Fitting an antibody to a Bacillaceae site-specific integrase

How can one binder suit a surface that is both oily and positively charged? This mostly helical site on a Bacillaceae site-specific integrase mixes leucines, a methionine and aromatic rings with arginines and lysines. Nonpolar groups need cover from water, while charged groups need water or a suitable partner.

Target sequence: MLLKFAYQDFLDDRRFKNTTKANIKNYEMLLGKFIDYCIENQVVNVEDITYSHVRQYLLNCQEKGDKASTINTKLYMSLLPLLN

Starting antibody Fv: VH: EVQLQESGPSLVKPSQTLSLTCSVTGDSITNGLWSWIRKFPGNKLEYMGYIFDDGSIYYHPSLKSRISITRDTSKNQYYLQLNSVTTEDTATYYCARDVLDYWGQGTSVTVSS VL: DIVLTQSPATLSVTPGDSVSLSCRASQSDGAYVHWYQQKSHESPRLLIKYDDKLDSGIPSRFSGSGSGTDFTLSINSVETEDFGMYFCQQSDELPFTFGGGTKLEIK

Folding the sequences together gives this model.
């Protein structure tokens, strides 16, 4: 499955189950950047995402200074469902 | 298989420091989110805090003045230190990973004079 | 803090009954809810993660559902091994919080 389609299906599922736009916006912000990172690194299918990709993304965010520690933790916890 | 095991004293006197160790096998503590949780008498669970794979830390606000979570990556262990304990800190203490999908067996700690 | 209110506090059933356990969040923003079972003298065991995803190795008679502030753990045809405590937990907002638990007991 193409990663962009899986991402959109995930967002649609959360919209159906969660009524707040703030929650959906948080998922868009947290996951959208990770999805872009994956595509830039030639990972375009959801089945190809691994634990290593998640860890490498988080390390890259830290190296760029793109963090508050709690934001990185929330991002990690939000990405765990995609690693199924 | 990932396994977590808590260890430390079962009895601590009021005003002393509670020190616990979580020993992890089957996974590296540099991967993921590693938590401390406690269960009070009466089945109340409290999330105490975590250490994340980059070494960053979170503490529950009610504990922030007296809790410390640290790790030793060479031993694959992480630690809980709780200062100035009272009888209200009597609980079973657990370590756990990520969405709490793996838990240690728990260690019962009584704070009593 | 997000407060999770579980009801009922105790649920007495006969094996074979189908049951639903309630978890209500004080806020609807971003609450992922996870469900744990804890039997006497055991550690908690993850059943359902991220509202409705069955954890590996958990029997299919367990299911999770919910939206907004209302979340449900369902057990279709309760077995004798299912009696014990059930806790919900949210992991969207720090501090992460647990519900007060529901005791599932034999009638």

All structures and binding outcomes here come from prediction, and none from an assay. Numbering is sequential along each chain. Each trial edits the best design so far, called the reference. At first this is the starting Fv, which the model cannot place on the target with confidence.

Problem 1. Would light-chain Y50->M, in CDR-L2, hurt the predicted grip on the target?

Solution. Yes, predicted binding weakens, and the edit is dropped. Methionine replaces a ring and its hydroxyl with a flexible, nonpolar chain. Neither design has a reliable pose, so no particular contact can be blamed.

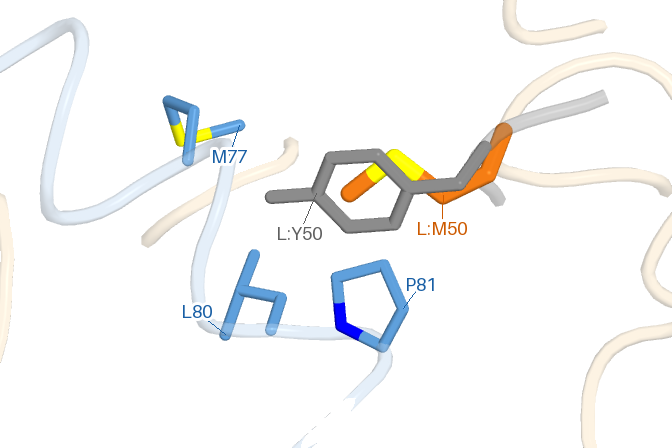
Light-chain Y50->M near target M77, L80 and P81, with the old side chain gray, the new one orange and target residues blue. The close-ups each come from a single predicted structure, whose polar contacts are dashed; some don't hold up in repeat predictions, and the text doesn't count them.

Problem 2. Is heavy-chain Y50->G in CDR-H2, together with light-chain Y32->L in CDR-L1, predicted to be beneficial, detrimental or neutral?

Solution. Detrimental, and the reference stays. Two aromatic rings disappear at once, but the placement remains uncertain and their effects cannot be separated.

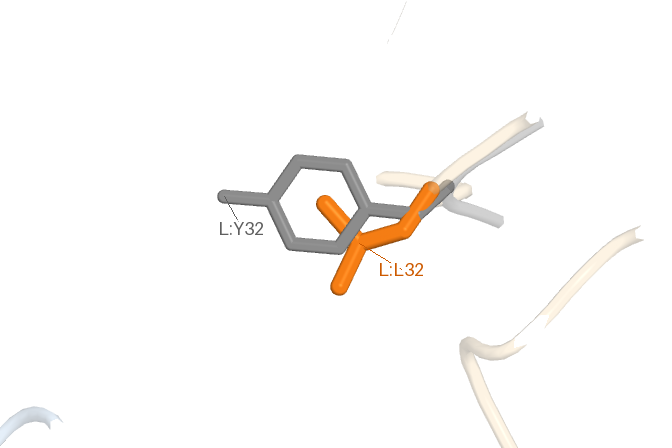
Light-chain Y32->L, with the old binder laid onto the new pose and no target residue close enough to draw.

Problem 3. In the model, does heavy-chain F52->L, in CDR-H2, tighten or loosen the complex?

Solution. It loosens the modelled complex and is discarded. Leucine is still hydrophobic but lacks phenylalanine's broad, flat face. Without a trustworthy pose, that explanation is only a guess.

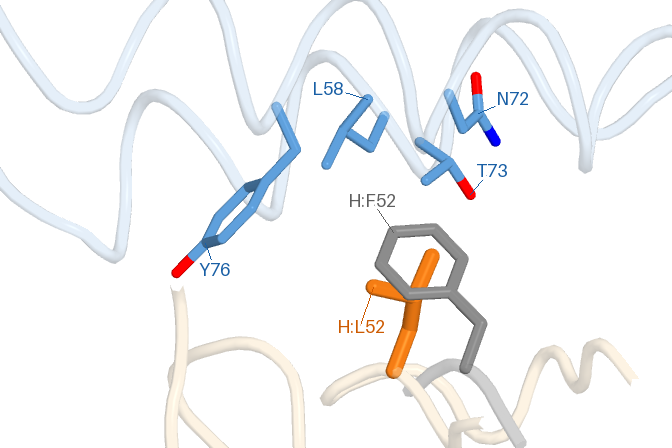
Heavy-chain F52->L near target L58, N72, T73 and Y76.

Problem 4. Is it true that heavy-chain L33->F in CDR-H1, with light-chain D51->F in CDR-L2, would leave predicted binding unaffected?

Solution. No, predicted binding drops, and neither edit is kept. The pair adds two rings and removes a negative charge. The pose is still unresolved, and either edit could be responsible.

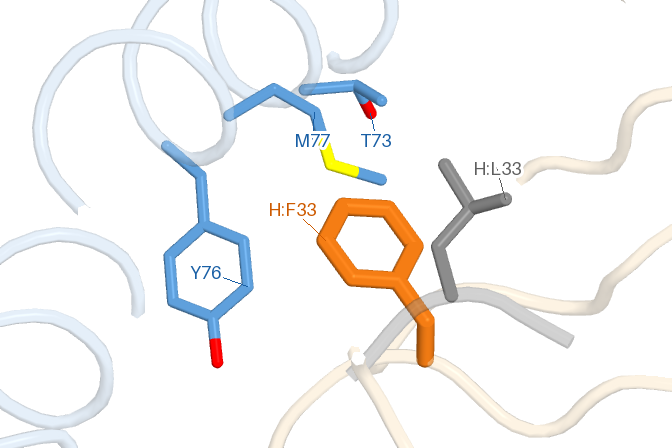
Heavy-chain L33->F near target T73, Y76 and M77.

Problem 5. Would heavy-chain D54->F, in CDR-H2, hurt the modelled grip?

Solution. No, it improves predicted binding and becomes the reference. A confident pose appears, with the new ring resting against target R55, L58, L59 and Q62. A patch containing two leucines plausibly prefers an uncharged neighbor, since aspartate is costly to strip of water.

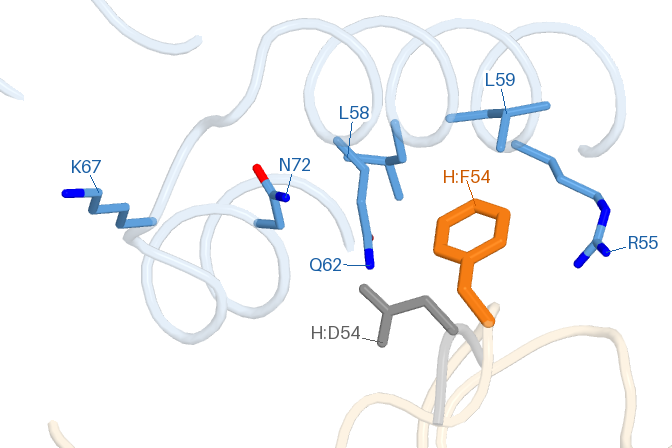
Heavy-chain D54->F among target R55, L58, L59, Q62, K67 and N72.

Problem 6. Choose one label for the predicted effect of light-chain S91->N, in CDR-L3: beneficial, detrimental or neutral.

Solution. Neutral, so serine stays. Both small polar side chains only graze target M77. Elsewhere, heavy-chain N31 gains a hydrogen bond to target R55 while heavy-chain L33 loses its packing on target Y76, changes that may offset each other.

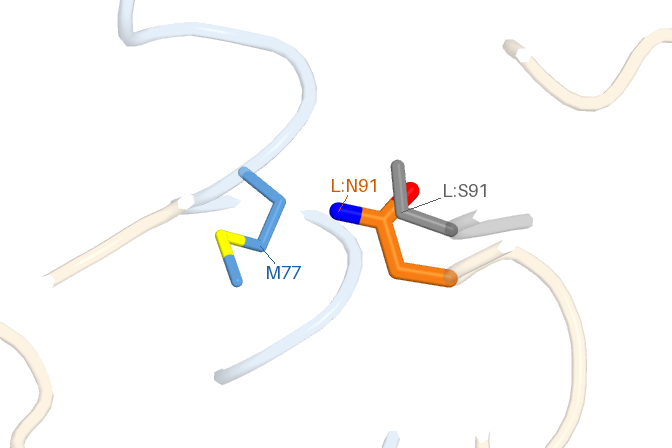
Light-chain S91->N beside target M77.

Problem 7. Does heavy-chain D53->L, in CDR-H2, tighten or loosen the computed complex?

Solution. It tightens the computed complex and is carried forward. Aspartate makes a hydrogen bond to target Y51 and a salt bridge with target R55, whereas leucine only brushes those residues and target L58. Heavy-chain L33 and F52 also lose packing on target Y76 and L58, respectively. The contacts do not explain the gain, though burying the aspartate may cost more than its bonds repay.

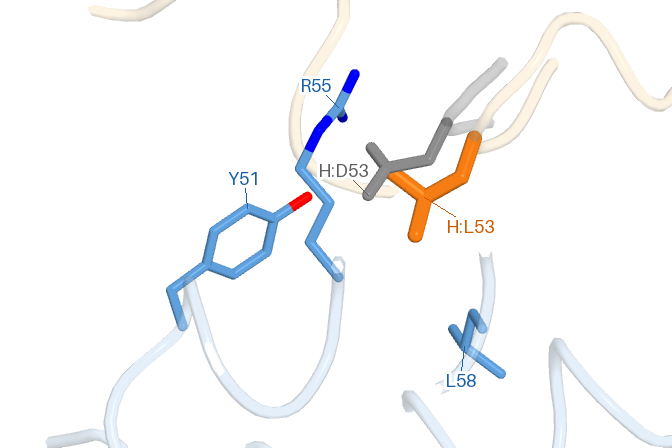
Heavy-chain D53->L near target Y51, R55 and L58.

Problem 8. Is it true that light-chain Y32->W, in CDR-L1, would leave predicted binding unaffected?

Solution. Yes, it is essentially unaffected in the model, and tyrosine stays. Both rings lie against target F10 and R14. Tryptophan adds packing and a hydrogen bond with target Y27, and heavy-chain F52 regains target L58. The position seems to accept a larger aromatic without rewarding it.

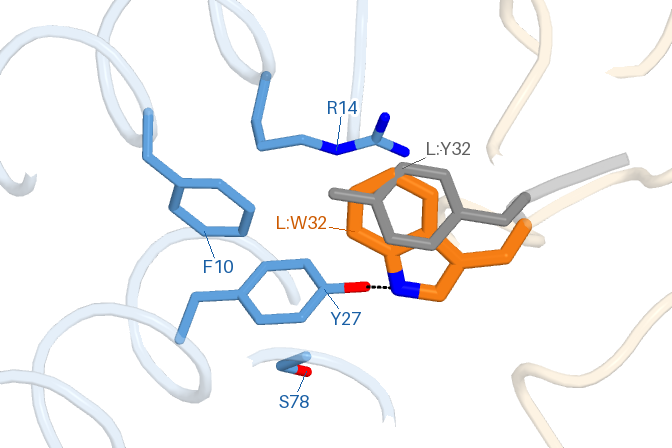
Light-chain Y32->W among target F10, R14, Y27 and S78.

Problem 9. Would light-chain D51->E, in CDR-L2, hurt the predicted grip?

Solution. No, predicted binding improves, giving a new reference. Both acids form salt bridges with target R14 and K17, and glutamate also packs against that lysine. Light-chain Y32 gains packing on target M77 and a hydrogen bond to target S78. Heavy-chain L33 returns to target Y76, although heavy-chain G32 loses a backbone hydrogen bond to target Y51. The extra methylene may let the charges pair while the surrounding loops settle more comfortably.

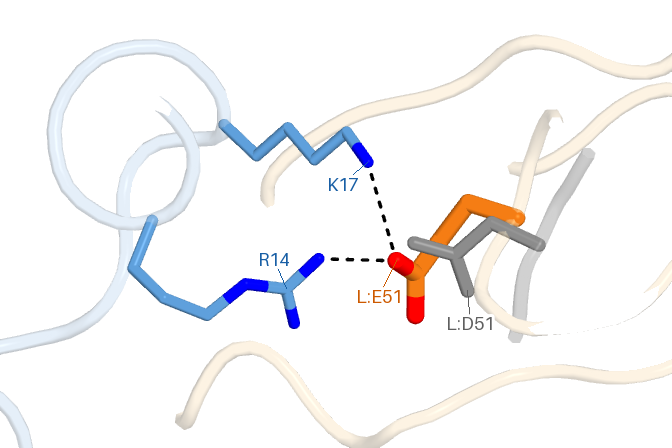
Light-chain D51->E facing target R14 and K17.

Problem 10. Is heavy-chain S56->D, in CDR-H2, expected to be beneficial, detrimental or neutral?

Solution. Neutral in the model, and it is not retained. Serine just reaches target S69, and aspartate skims both that residue and target N72. The new charge finds no salt bridge at what appears to be the interface's edge.

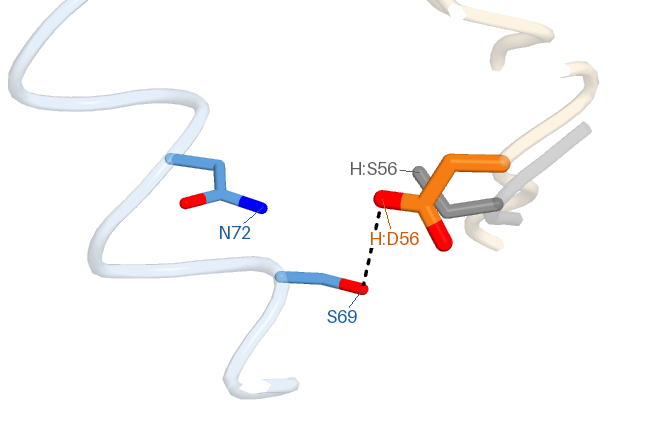
Heavy-chain S56->D near target S69 and N72.

Problem 11. In the model, does heavy-chain T30->A, in CDR-H1, tighten or loosen the complex?

Solution. Neither; predicted binding is about the same, and the reference stands. This position hydrogen-bonds to target R55 through its backbone, which alanine does equally well. A distant hydrogen bond from light-chain S67 to target N18 disappears at no evident cost.

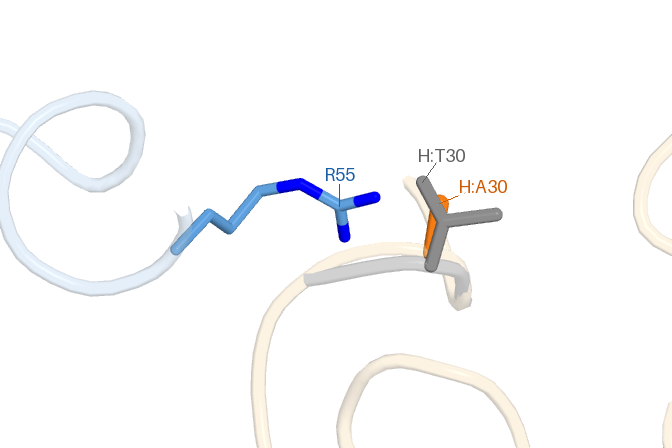
Heavy-chain T30->A beside target R55.

Problem 12. Is it true that combining heavy-chain T30->A in CDR-H1 with heavy-chain F54->N in CDR-H2 would leave predicted binding unaffected?

Solution. No, predicted binding rises, and both edits enter the reference. Alanine keeps the backbone bond to target R55. Asparagine packs only on target L58, giving up the ring's contacts with target R55 and L59. Meanwhile, heavy-chain L53 settles against target Y51 and V54 and gains a backbone hydrogen bond to target R55.

Since the alanine edit is neutral alone, asparagine probably drives the gain, though it is not tested alone. Phenylalanine's earlier advantage over aspartate may therefore come from removing the charge, with the smaller amide also leaving its neighbor room.

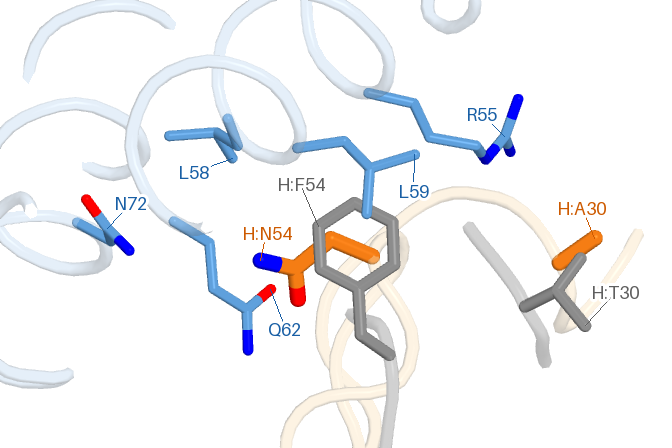
Heavy-chain F54->N and T30->A, with target R55, L58, L59, Q62 and N72.

Problem 13. Would heavy-chain D98->E in CDR-H3, together with light-chain L94->Y in CDR-L3, hurt the modelled grip?

Solution. Yes, predicted binding weakens sharply, and both are rejected. Glutamate keeps aspartate's hydrogen bond and packing with target Y76 but loses target L80. Tyrosine trades leucine's packing on target S69 for a hydrogen bond to target T73. Heavy-chain L33, L53 and N54 lose packing on target Y76, Y51 and L58, respectively. The larger side chains may shift the binder, but neither can be singled out.

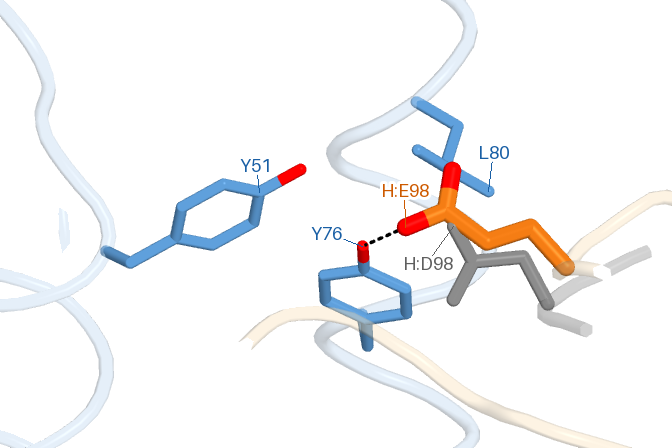
Heavy-chain D98->E near target Y51, Y76 and L80.

Problem 14. Choose one label for the predicted effect of light-chain Y32->N, in CDR-L1: beneficial, detrimental or neutral.

Solution. Strongly detrimental, so tyrosine remains. Its ring nestles among target F10, R14, Y27, M77 and S78, with a hydrogen bond to that serine. Asparagine makes only glancing contact with target R14 and Y27, and heavy-chain L53 loses its hold on target Y51, V54 and R55. Given that tryptophan is tolerated, this hollow appears to need a large aromatic.

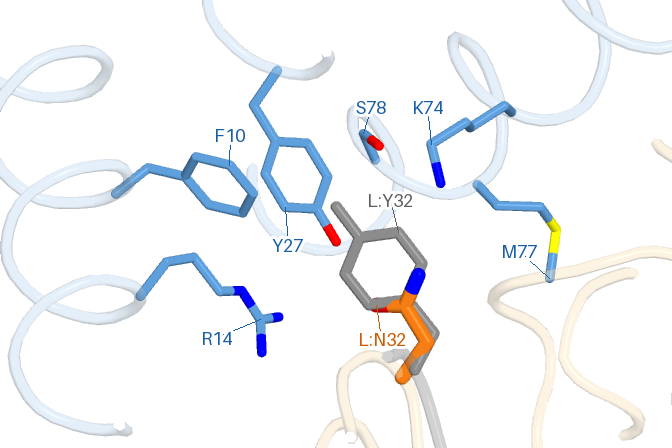
Light-chain Y32->N among target F10, R14, Y27, K74, M77 and S78.

Problem 15. Does light-chain Y50->R, in CDR-L2, tighten or loosen the computed complex?

Solution. It loosens the computed complex greatly and is dropped. Arginine preserves the backbone hydrogen bond to target K17 and the packing on target P81, but loses tyrosine's hydrogen bond to the backbone of target M77. Heavy-chain L53, heavy-chain V99 and light-chain Y32 lose packing on target Y76, M77 and S78, respectively, while heavy-chain S56 gains a hydrogen bond to target N72. Methionine also fares poorly here, albeit without a dependable pose, suggesting that the rigid ring and its hydroxyl matter.

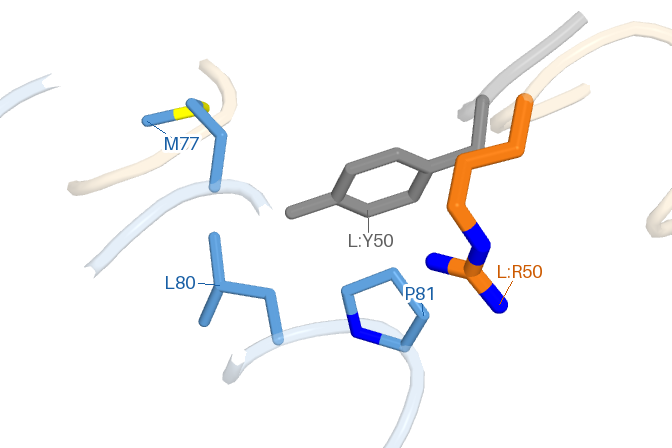
Light-chain Y50->R near target M77, L80 and P81.

Problem 16. Is it true that light-chain D92->M, in CDR-L3, would leave predicted binding unaffected?

Solution. Yes, predicted binding holds roughly steady, and aspartate stays. Its hydrogen bond to target Y27 and salt bridge with target K74 give way to methionine packing against both. Light-chain D29 also gains contacts with target T19 and T20. Together these seem to compensate for the lost polar bonds.

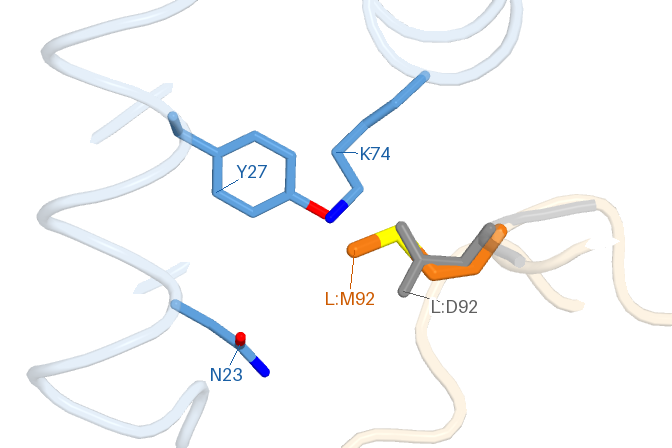
Light-chain D92->M near target N23, Y27 and K74.

Problem 17. Would light-chain E51->D, in CDR-L2, hurt the predicted grip?

Solution. Yes, predicted binding falls steeply, and glutamate is kept. The salt bridges with target R14 and K17 survive. However, heavy-chain A30 loses its backbone bond to target R55 and heavy-chain L53 loses packing on target Y51 and V54, while heavy-chain F52 gains target T73. The shorter acid may pull the whole Fv out of position to reach its partners, which agrees with the earlier gain from lengthening it.

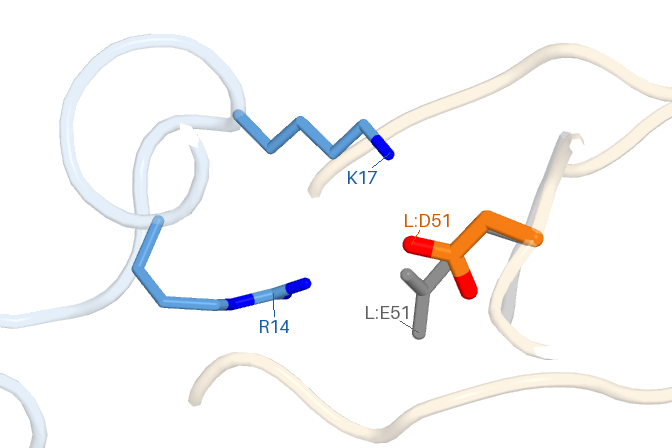
Light-chain E51->D facing target R14 and K17.

The best design overall comes from trial 12. It differs from the start by heavy-chain T30->A, D53->L and D54->N and light-chain D51->E, with a confident modelled interface and far better predicted binding.

Final sequence: VH: EVQLQESGPSLVKPSQTLSLTCSVTGDSIANGLWSWIRKFPGNKLEYMGYIFLNGSIYYHPSLKSRISITRDTSKNQYYLQLNSVTTEDTATYYCARDVLDYWGQGTSVTVSS VL: DIVLTQSPATLSVTPGDSVSLSCRASQSDGAYVHWYQQKSHESPRLLIKYEDKLDSGIPSRFSGSGSGTDFTLSINSVETEDFGMYFCQQSDELPFTFGGGTKLEIK

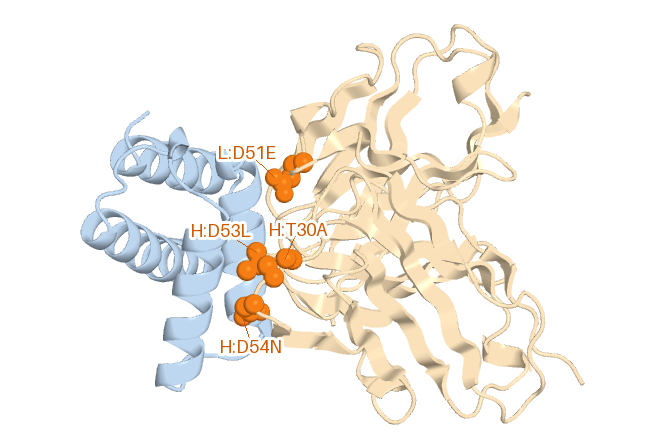
The final complex, with the target pale blue, the binder pale orange and side chains that differ from the start shown as orange spheres.

What does this target want? On the light chain, the predictions favor glutamate at 51 to reach target R14 and K17, a large aromatic at 32 beside target F10 and Y27, and tyrosine at 50 to bond with the backbone of target M77. On the heavy chain, they favor uncharged residues facing target Y51, V54, R55 and L58: leucine at 53 and compact asparagine at 54. Heavy-chain L33, F52 and D98 surround target Y76, while heavy-chain V99 and light-chain F96 cover target M77, though their individual importance is less certain.

Heavy-chain 30 and 56 and light-chain 91 and 92 tolerate the substitutions tried. The predictions argue against aspartate at heavy-chain 53 or 54, shortening the acid at light-chain 51, replacing the light-chain rings at 32 and 50 with nonaromatic residues, and enlarging heavy-chain 98 and light-chain 94 together.